Mutating an antibody against a GNAT acetyltransferase

The target is a GNAT family acetyltransferase from Hyphomicrobiales: MNFAITEIEGEADDFAASLNAMLDAAALELDKPFIETPLHLRADAGDGALIGGLAACTMQGWLFVRYLVVAEGRRGSGLGRAMMLRAEEIARDRGLVGVYLDTFDFQAPRFYASMGYIECGRLPAAGGAPQRIWFAKTFQTSE

The starting binder is an antibody Fv: VH: DVQLQESGPGLVKPSQSLSLTCSVTGYSITGPNLWSWIRQFPGNKLEWMGYISMNGNTLFNPSLKSRFSITRDTSKNQFFLKLNSVTTEDTATYYCTRENGDLLAIDFWGQGTSVTVSS VL: DIQLTQTTSSLSASLGDRVTISCRASQDVNKYLNWYQQKPDGTVKLLIYYASNLHSGVPSRFTASGSGRDYSLAISNLEQEDIATYFCQQELTSYPTFGGGTKLEIK

Folding the sequences together gives this model.
């Protein structure tokens, strides 16, 4: 059995896209297509200035929150919690099973814990590198 | 208004277990916050021991290893501390607290209960 | 663990004075730094959150600032009720830690 493994130099965007297409085709064959529907929320002050936002998408029956940002001067206003609660409400209305996200251990992860998110994984501690932490919350109630 | 009140024995013998209760009024422990135990040693050093979240999930200070647990009774709006195999080094004032996730700060503290570990 | 150092363990000042209490973190805590007041009877209250935000009900003579590793709490127009021990606390990581405290006495 002969094969070669070669590092590709540069961005290789076309190559990465071809691998993604192969995975998409395999997922489709299993009747589990990767269909991502965006969910974006913006928060504006009374004068129209952007003061926060949440960017998410559906992912195989889950809502994946990619970004959550609160403007520096609006910390402690309840805005971050409000955006997460709104996203959870929309995710329930779309029939999703829950919400998940990841954050680094230096990005105030206790915020998500305070909202009932459960740490479901993290990178091991190694060489002083920051640990990425995965959080999830399910809507599994008898409702 | 939110109030937290610690209760339990003030004296525990070495090798026994310490059990404390935090009674919470004015807010449900199932609301979005973190409910923690913090202790203050002689000499003023404060140590965060662990939390229980709105969903009953816990996180503990690694320094306590497997000796420490937090449980709750949502029908009584109480959460509990259990610390096993205590030594004189566990002598401290124990506080129960609420951490407000929007502030990322502890906005309510109990009055504290003094616990001495002594033979 | 992130160590917080309050190098001044106690200080004495007169009524009406202004004092400043310092807190240095062992690493950048990105303004996730809080201040608490512990009265002599053991009661503890939040004063400042997120480096400089005054908590509701706290007198405006309390102010705070800082970024990176270096933070400070200032109390102006000292009153008798300000006799207390002051603690900083970091909230950056999953495991919060506290400074050693600074005890303020009025002479």
């Amino acid at each position: 059995m002969n094969f070669a493994i070669t590092e590709i130099e540069g961005e290789a965007d076309d190559f990465a896209a071809s691998l993604n297409a192969m995975l998409d085709a395999a997922a489709l064959e299993l009747d589990k297509p990767f269909i991502e529907t965006p969910l974006h929320l913006r928060a504006d002050a009374g004068d129209g200035a952007l003061i926060g936002g949440l960017a998410a998408c559906t992912m195989q029956g889950w809502l994946f929150v990619r970004y959550l940002v609160v403007a520096e001067g609006r910390r402690g206003s309840g805005l971050g919690r409000a955006m997460m609660l709104r996203a959870e409400e929309i995710a329930r209305d779309r029939g999703l099973v829950g919400v998940y996200l990841d954050t680094f251990d230096f990005q105030a992860p206790r915020f998500y814990a305070s909202m009932g998110y459960i740490e479901c994984g993290r990178l091991p501690a190694a060489g002083g590198a920051p640990q990425r932490i995965w959080f999830a919350k399910t809507f599994q109630t008898s409702e | 208004d939110v109030q937290l009140q610690e209760s339990g024995p003030g004296l525990v013998k070495p090798s026994q277990s310490l059990s404390l209760t935090c009674s919470v009024t004015g807010y449900s422990i199932t609301g979005p916050n973190l409910w923690s135990w913090i202790r203050q040693f002689p000499g003023n050093k404060l140590e965060w021991m662990g939390y229980i979240s709105m969903n009953g999930n816990t996180l503990f200070n690694p320094s306590l290893k497997s000796r420490f647990s937090i449980t709750r009774d949502t029908s009584k709006n109480q959460f509990f501390l259990k610390l096993n195999s205590v030594t004189t080094e566990d002598t401290a004032t124990y506080y129960c607290t609420r951490e407000n996730g929007d502030l990322l700060a502890i906005d309510f503290w109990g009055q504290g209960t003094s616990v001495t570990v002594s033979s | 663990d992130i160590q917080l150092t309050q190098t001044t363990s106690s200080l004495s000042a007169s009524l009406g004075d202004r004092v400043t209490i310092s807190c240095r973190a062992s690493q950048d805590v990105n303004k996730y730094l809080n201040w608490y007041q512990q009265k002599p009877d053991g009661t503890v209250k939040l004063l400042i959150y997120y480096a400089s935000n005054l908590h509701s009900g706290v007198p405006s003579r309390f102010t705070a600032s800082g970024s990176g590793r270096d933070y400070s709490l200032a109390i102006s127009n000292l009153e008798q009720e300000d006799i207390a021990t002051y603690f900083c606390q970091q909230e950056l990581t999953s495991y919060p830690t506290f400074g050693g405290g600074t005890k303020l006495e009025i002479k």

The site centres on a target helix bearing R110, F111, A113, S114 and M115. F106 and A108 lie in the loop before it, with G116 and a strand carrying I118, E119 and R122 after it. A second patch runs from E72, R75, G76 and G78 in a loop to R81 and L85 in another helix.

Binder residues carry HC for the heavy chain or LC for the light chain, and are numbered sequentially along each. Residues without a prefix belong to the target. Every structure and outcome here comes from a prediction model, and none is measured. Each candidate is built on the running best and compared with it.

Is binding impaired by HC L103K + LC S94D? Not at all; it is predicted to improve. In CDR-H3, HC K103 rests against G76 just as the leucine did. In CDR-L3, LC D94 keeps the serine's backbone hydrogen bond to R110 and adds a salt bridge with R122, though it also brings its negative charge close to E119. Elsewhere, HC L104 picks up A108, while HC D102 and LC N30 bond to the backbones of R81 and F106 respectively. The new salt bridge may help, but the two mutations cannot be judged separately. Both carry forward into the running best.

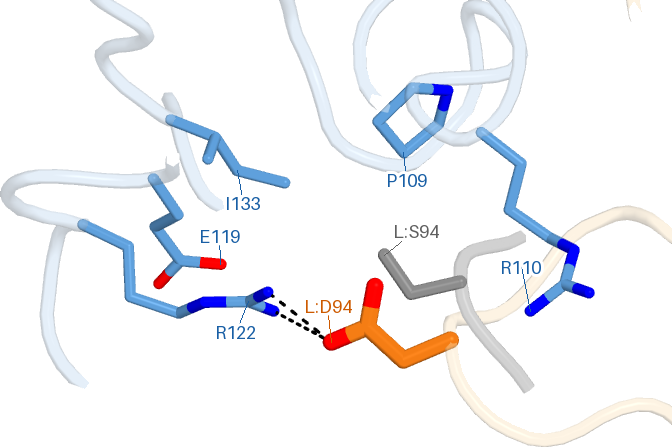
LC S94D near R110, E119 and R122, with the old side chain in gray, the new one in orange and target residues in blue. The close-ups each come from a single predicted structure, whose polar contacts are dashed; the text counts only contacts that most of the models share.

Is the HC E99P + LC Y32W variant a weaker or stronger partner for the target? Far weaker, the model suggests. It finds no reliable pose, so only the old contacts can guide us. HC E99 in CDR-H3 forms a salt bridge with R110, which proline cannot do. LC Y32 in CDR-L1 hydrogen bonds to R75 and lies against A108, and tryptophan is bulkier and lacks its hydroxyl. Either change could be responsible, and both are dropped.

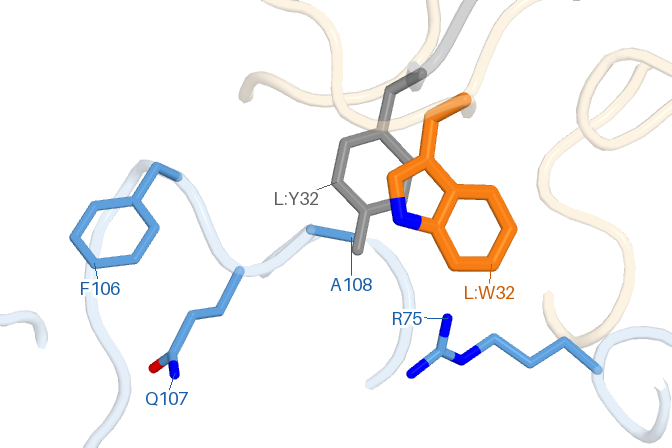
LC Y32W with R75, F106, Q107 and A108.

What does HC N33D + LC E91D do to binding? Predicted binding is about the same. HC D33 in CDR-H1 retains the backbone hydrogen bond with S114 and gains a salt bridge with R81. LC D91 in CDR-L3, one carbon shorter than glutamate, still pairs with the charge of R110 but no longer packs against it. HC Y51 also loses touch with R110, and HC L104 with A108. The added charge pair and the thinner packing may cancel out. The running best is unchanged.

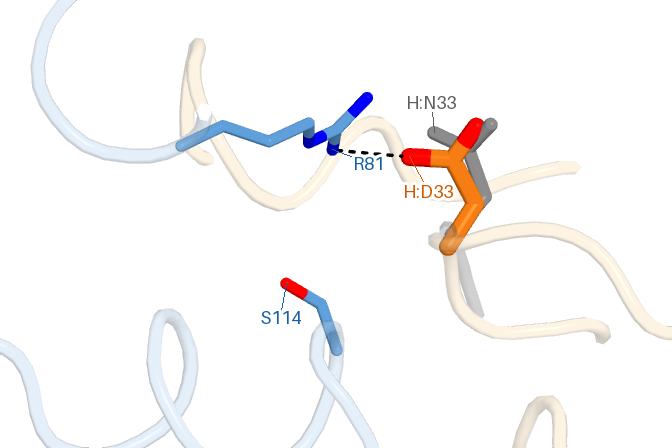
HC N33D with R81 and S114.

Does HC L34H + HC E99Q raise binding? It doesn't; it lowers predicted binding sharply, and the antibody cannot be placed with confidence. HC L34 in CDR-H1 normally sits against A113 and S114, where a polar ring may fit poorly. Glutamine at HC 99 keeps the shape of glutamate but gives up the charge that pairs with R110. As with proline, losing that acid is a plausible cause, though again a second mutation clouds the reading. Neither is kept.

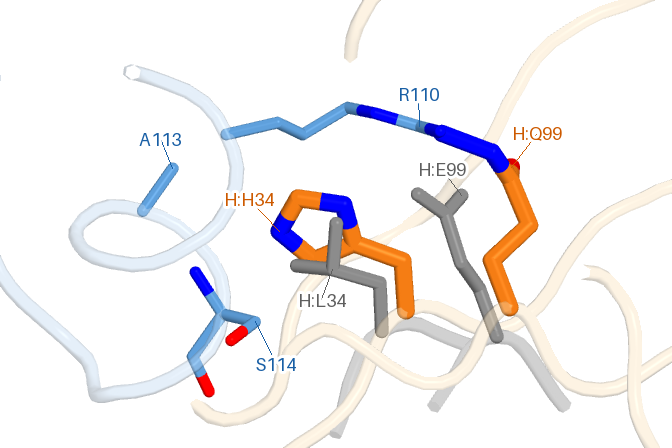
HC L34H + HC E99Q with R110, A113 and S114.

Does binding go down after HC D102N + HC L104V + LC Y49V? Yes, the prediction falls steeply, leaving no trustworthy pose. In the running best, HC D102 lies over G76 and G78 and bonds to the backbones of G78 and R81. HC L104 touches A108, R110 and F111, and the framework residue LC Y49 covers G76. Asparagine removes a negative charge near R81, and both valines have less reach than the residues they replace. The damage could come from any of the three, and all are discarded.

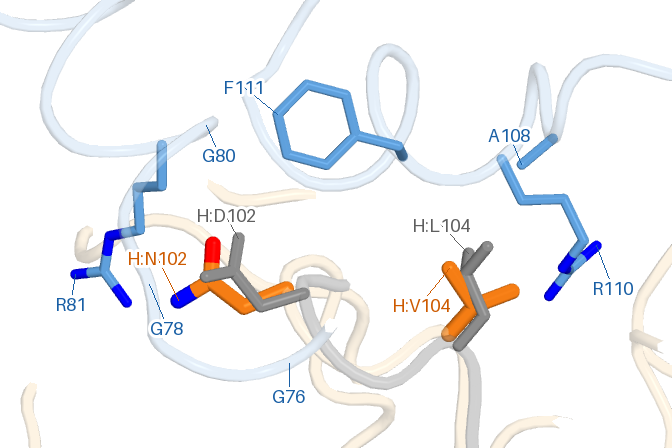
HC D102N + HC L104V with G76, G78, R81, A108, R110 and F111.

Is binding impaired by HC M54H + LC Y49S? Yes, according to the model. HC M54 in CDR-H2 spans M115 and G116, whereas histidine touches only M115. The small LC S49 makes no consistent contact where tyrosine reached G76, and HC Y51 slips off R110. Glycine has no side chain, so covering it takes a partner that can lie close to the backbone, and this candidate gives up two such contacts. That may explain the decline. The running best stands.

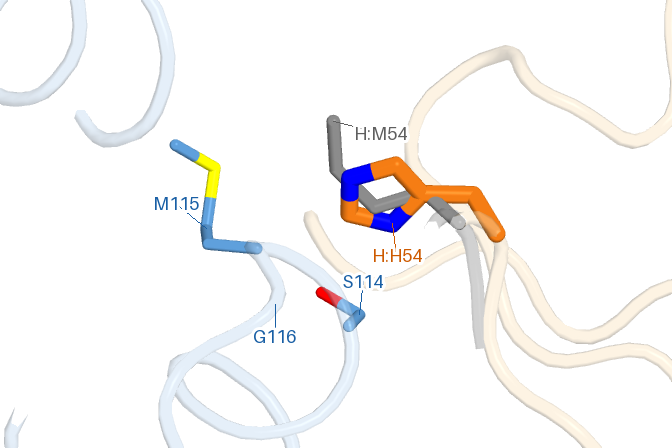
HC M54H with S114, M115 and G116.

Is the HC Y51R + LC Y32M variant a weaker or stronger partner? Much weaker in the prediction, which settles on no dependable arrangement. HC Y51 in CDR-H2 leans on R110, so an arginine there could put two positive charges side by side. Methionine at LC 32 has neither the ring nor the hydroxyl of the tyrosine that meets A108 and R75. Together with the tryptophan result, this hints that tyrosine suits the position, although neither replacement is tested alone. Both mutations are left behind.

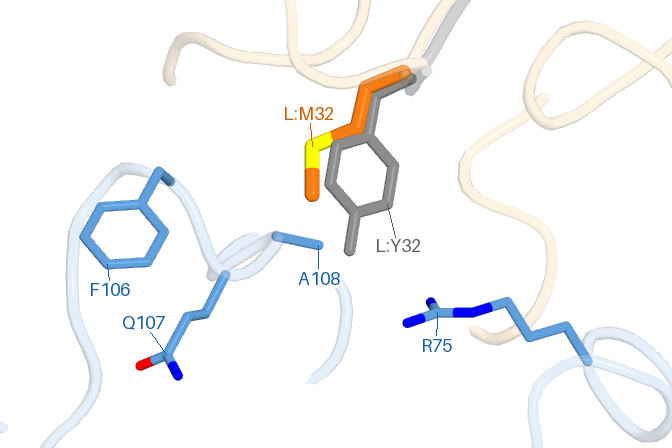
LC Y32M, laid onto the earlier design's pose, with R75, F106, Q107 and A108.

How does HC P32F + LC D94L affect binding? The model predicts an improvement. HC F32 in CDR-H1 packs against R81, as the proline did. LC L94 gives up the salt bridge with R122, but also removes the like charge beside E119. It keeps the backbone bond to R110 and nestles against P109, R110 and I133. HC W48 gains contact with R110 and HC Y51 with A113, while HC D102 trades its backbone bonds and G76 contact for a salt bridge with R81.

A reasonable inference is that LC 94 benefits from reaching further than serine can, and that nonpolar packing serves it better than a charge placed between an arginine and a glutamate. The phenylalanine may contribute too. This pair joins the running best.

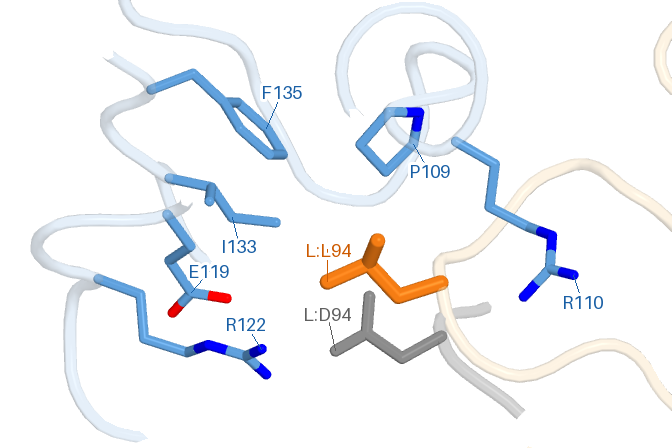
LC D94L with P109, R110, E119, R122 and I133.

Does HC L34F + HC N57D raise binding? No, predicted binding drops a long way. HC F34 touches the same R110, A113 and S114 as the leucine, and HC D57 in CDR-H2 still meets I118. The changes show up around them: HC N33 loses its backbone bond with S114, HC W48 leaves R110 and LC L94 leaves I133, although LC E91 gains packing on R110. Perhaps the ring fits the helix less well, or the new charge is unwelcome beside nonpolar I118. Neither mutation is adopted.

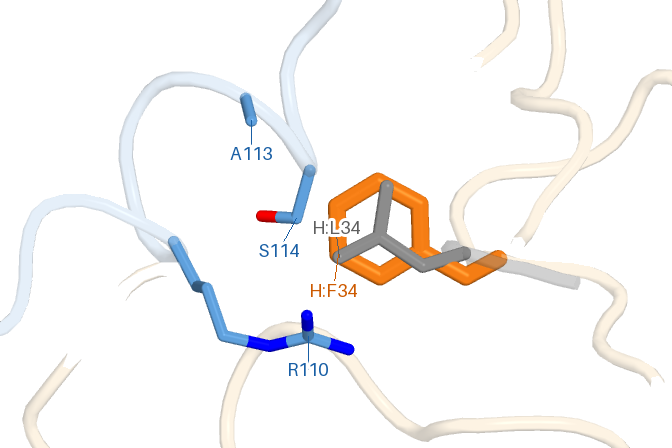
HC L34F with R110, A113 and S114.

Does binding go down with HC D102G + LC L92P + LC P96R? Yes, heavily in the model, and no credible pose emerges. Glycine strips HC 102 of the side chain that pairs with R81. LC L92 in CDR-L3 packs against F106 and shares a backbone hydrogen bond with A108, and proline would constrain that backbone and remove its amide hydrogen. LC P96 touches R110, so arginine there risks repulsion. With three plausible causes, none can be singled out, and the running best stays.

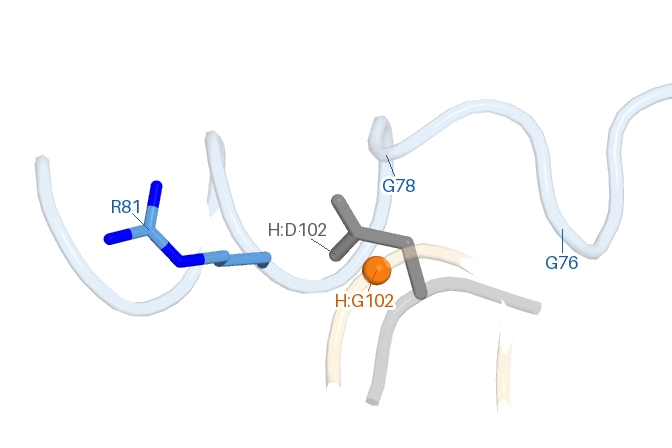
HC D102G with G76, G78 and R81.

Is binding impaired by HC N33H + HC E99D + LC L92S? No, it is predicted to be enhanced. HC H33 preserves the backbone bond with S114. HC D99 preserves the salt bridge with R110, which fits the idea that this position needs an acid and can accept either length. LC S92 keeps the backbone bond with A108 and exchanges packing on F106 for a hydrogen bond to its backbone, something a small hydroxyl side chain is well suited to make. HC L104 gains A108 and LC E91 packs on R110, while HC W48, HC Y51 and LC L94 each shed a contact. The credit belongs to the trio, and all three carry forward.

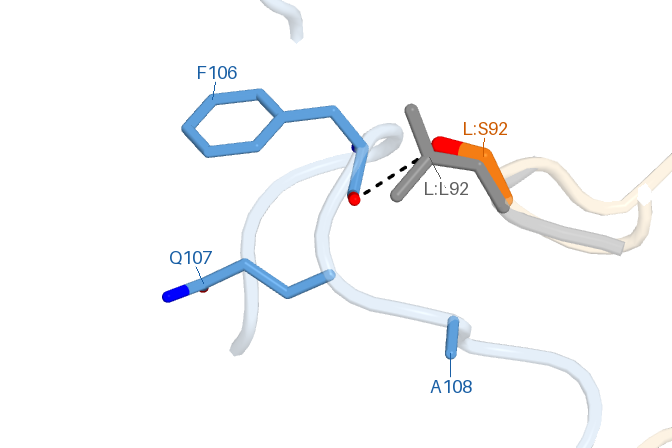
LC L92S with F106, Q107 and A108.

Is the HC F32L + LC L94T + LC P96A variant a weaker or stronger partner? Weaker, the prediction says. HC F32 now reaches both R81 and L85, but leucine reaches only R81. LC T94 retains the backbone bond to R110 and adds a hydrogen bond to R122, yet loses the packing on P109 and R110. LC A96 only grazes R110. HC W48, HC N55 and HC D102 gain some packing, and HC L104 loses A108. All three side chains shrink, and the nonpolar contact they surrender probably outweighs the gains. The candidate is set aside.

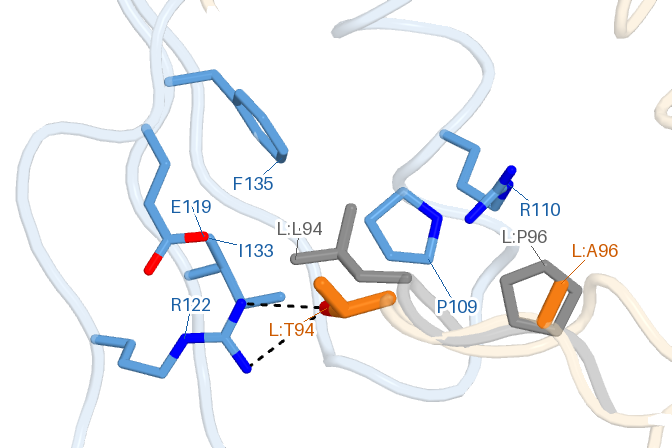
LC L94T + LC P96A with P109, R110, R122 and I133.

What does HC H33N + HC M54Y mean for binding? Predicted binding is reduced. Restoring asparagine at HC 33 leaves the backbone bond with S114 intact. HC Y54 keeps the methionine's contacts with M115 and G116, adds S114, and hydrogen bonds to K137 and the backbone of M115. HC Y51, HC N55 and HC N57 gain contacts as well. The contacts do not explain this result, a reminder that more of them need not mean a better design. HC H33 and HC M54 remain.

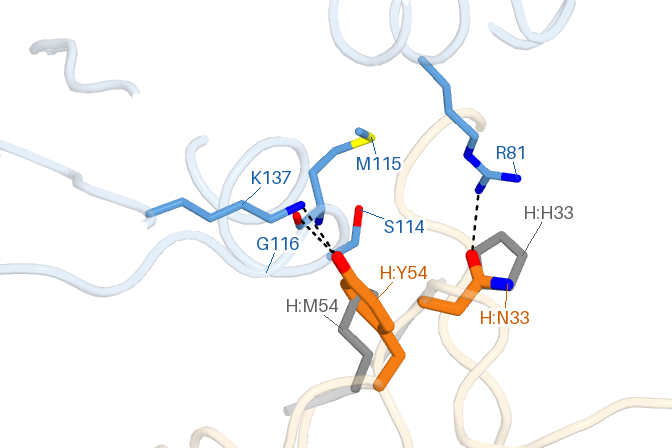
HC M54Y + HC H33N with R81, S114, M115, G116 and K137.

Does HC L34I + HC D102S raise binding? It doesn't; the computed result is worse. HC I34 keeps the leucine's contacts with R110, A113 and S114. HC S102, however, loses the salt bridge with R81 and only brushes G76, G78 and R81. HC W48 regains R110, and LC S92 loses its bond to F106. The missing acid is the more visible suspect, in line with the asparagine and glycine candidates, but isoleucine's different branching could also matter. Both are rejected.

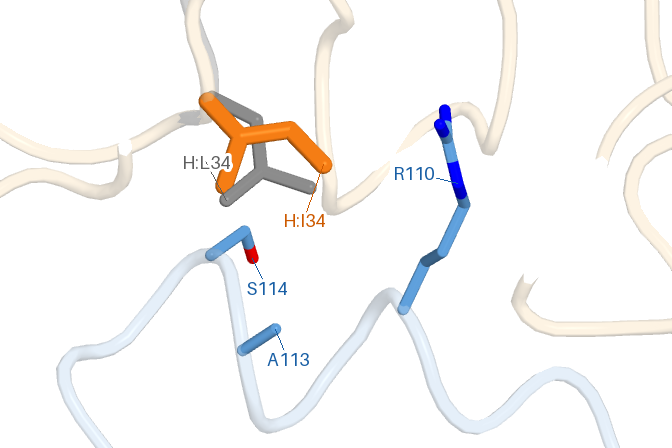
HC L34I with R110, A113 and S114.

Does binding go down after LC S92Y + LC L94S? Yes, by a large predicted margin. LC Y92 packs against F106 but loses both of the serine's hydrogen bonds, to the backbones of F106 and A108. Leucine kept the A108 bond here, so the larger ring may be displacing the loop. LC S94 holds its backbone bond to R110 but no longer packs on P109 or R110. CDR-L3 thus appears to loosen at two points, with only a new HC N55 contact on G116 in return. The running best is retained.

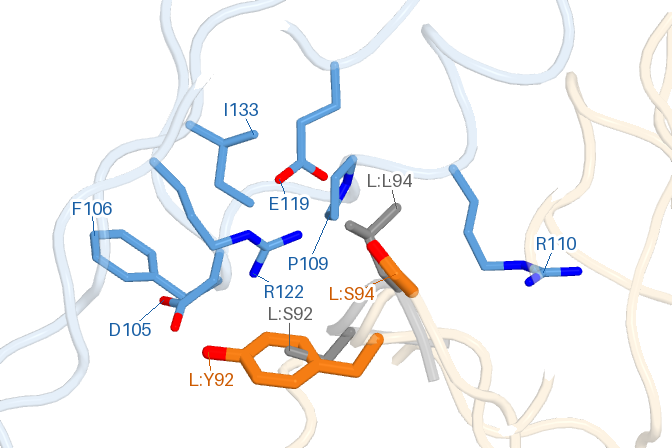
LC L94S + LC S92Y with F106, P109, R110 and I133.

The best design overall is the one produced by HC N33H + HC E99D + LC L92S. Relative to the start it carries HC P32F + HC N33H + HC E99D + HC L103K + LC L92S + LC S94L. It is predicted to bind far better than the starting antibody, and its modelled interface is confident.

Its sequence is: VH: DVQLQESGPGLVKPSQSLSLTCSVTGYSITGFHLWSWIRQFPGNKLEWMGYISMNGNTLFNPSLKSRFSITRDTSKNQFFLKLNSVTTEDTATYYCTRDNGDKLAIDFWGQGTSVTVSS VL: DIQLTQTTSSLSASLGDRVTISCRASQDVNKYLNWYQQKPDGTVKLLIYYASNLHSGVPSRFTASGSGRDYSLAISNLEQEDIATYFCQQESTLYPTFGGGTKLEIK

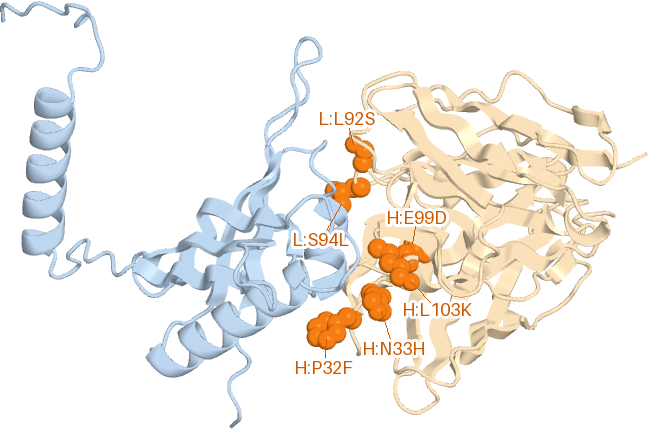
The whole final complex, with the target in pale blue, the binder in pale orange and side chains that differ from the start as orange spheres.

The predictions favor a binder that surrounds R110, with acids at HC 99 and LC 91 and nonpolar packing from HC L34, HC L104, LC L94 and LC P96. At R81 they favor aspartate at HC 102 and phenylalanine at HC 32, which also reaches L85. The E72 and R75 patch is held by LC Y32 and LC Y50, with LC K31 supplying a salt bridge to E72, though the latter two are never varied. Along the exposed target backbone, the preferred design uses a small serine at LC 92 for F106 and A108, the backbone of HC H33 for S114, and HC M54 and HC N55 for M115 and G116.

The predictions argue against removing the acid at HC 99 or HC 102, placing arginine beside R110, replacing HC L34 or LC Y32, putting rings at HC 54 or LC 92, and swapping LC L94 for a small polar residue. Every candidate changes several residues at once, so these preferences are inferences from combinations, firmest where the same pattern recurs.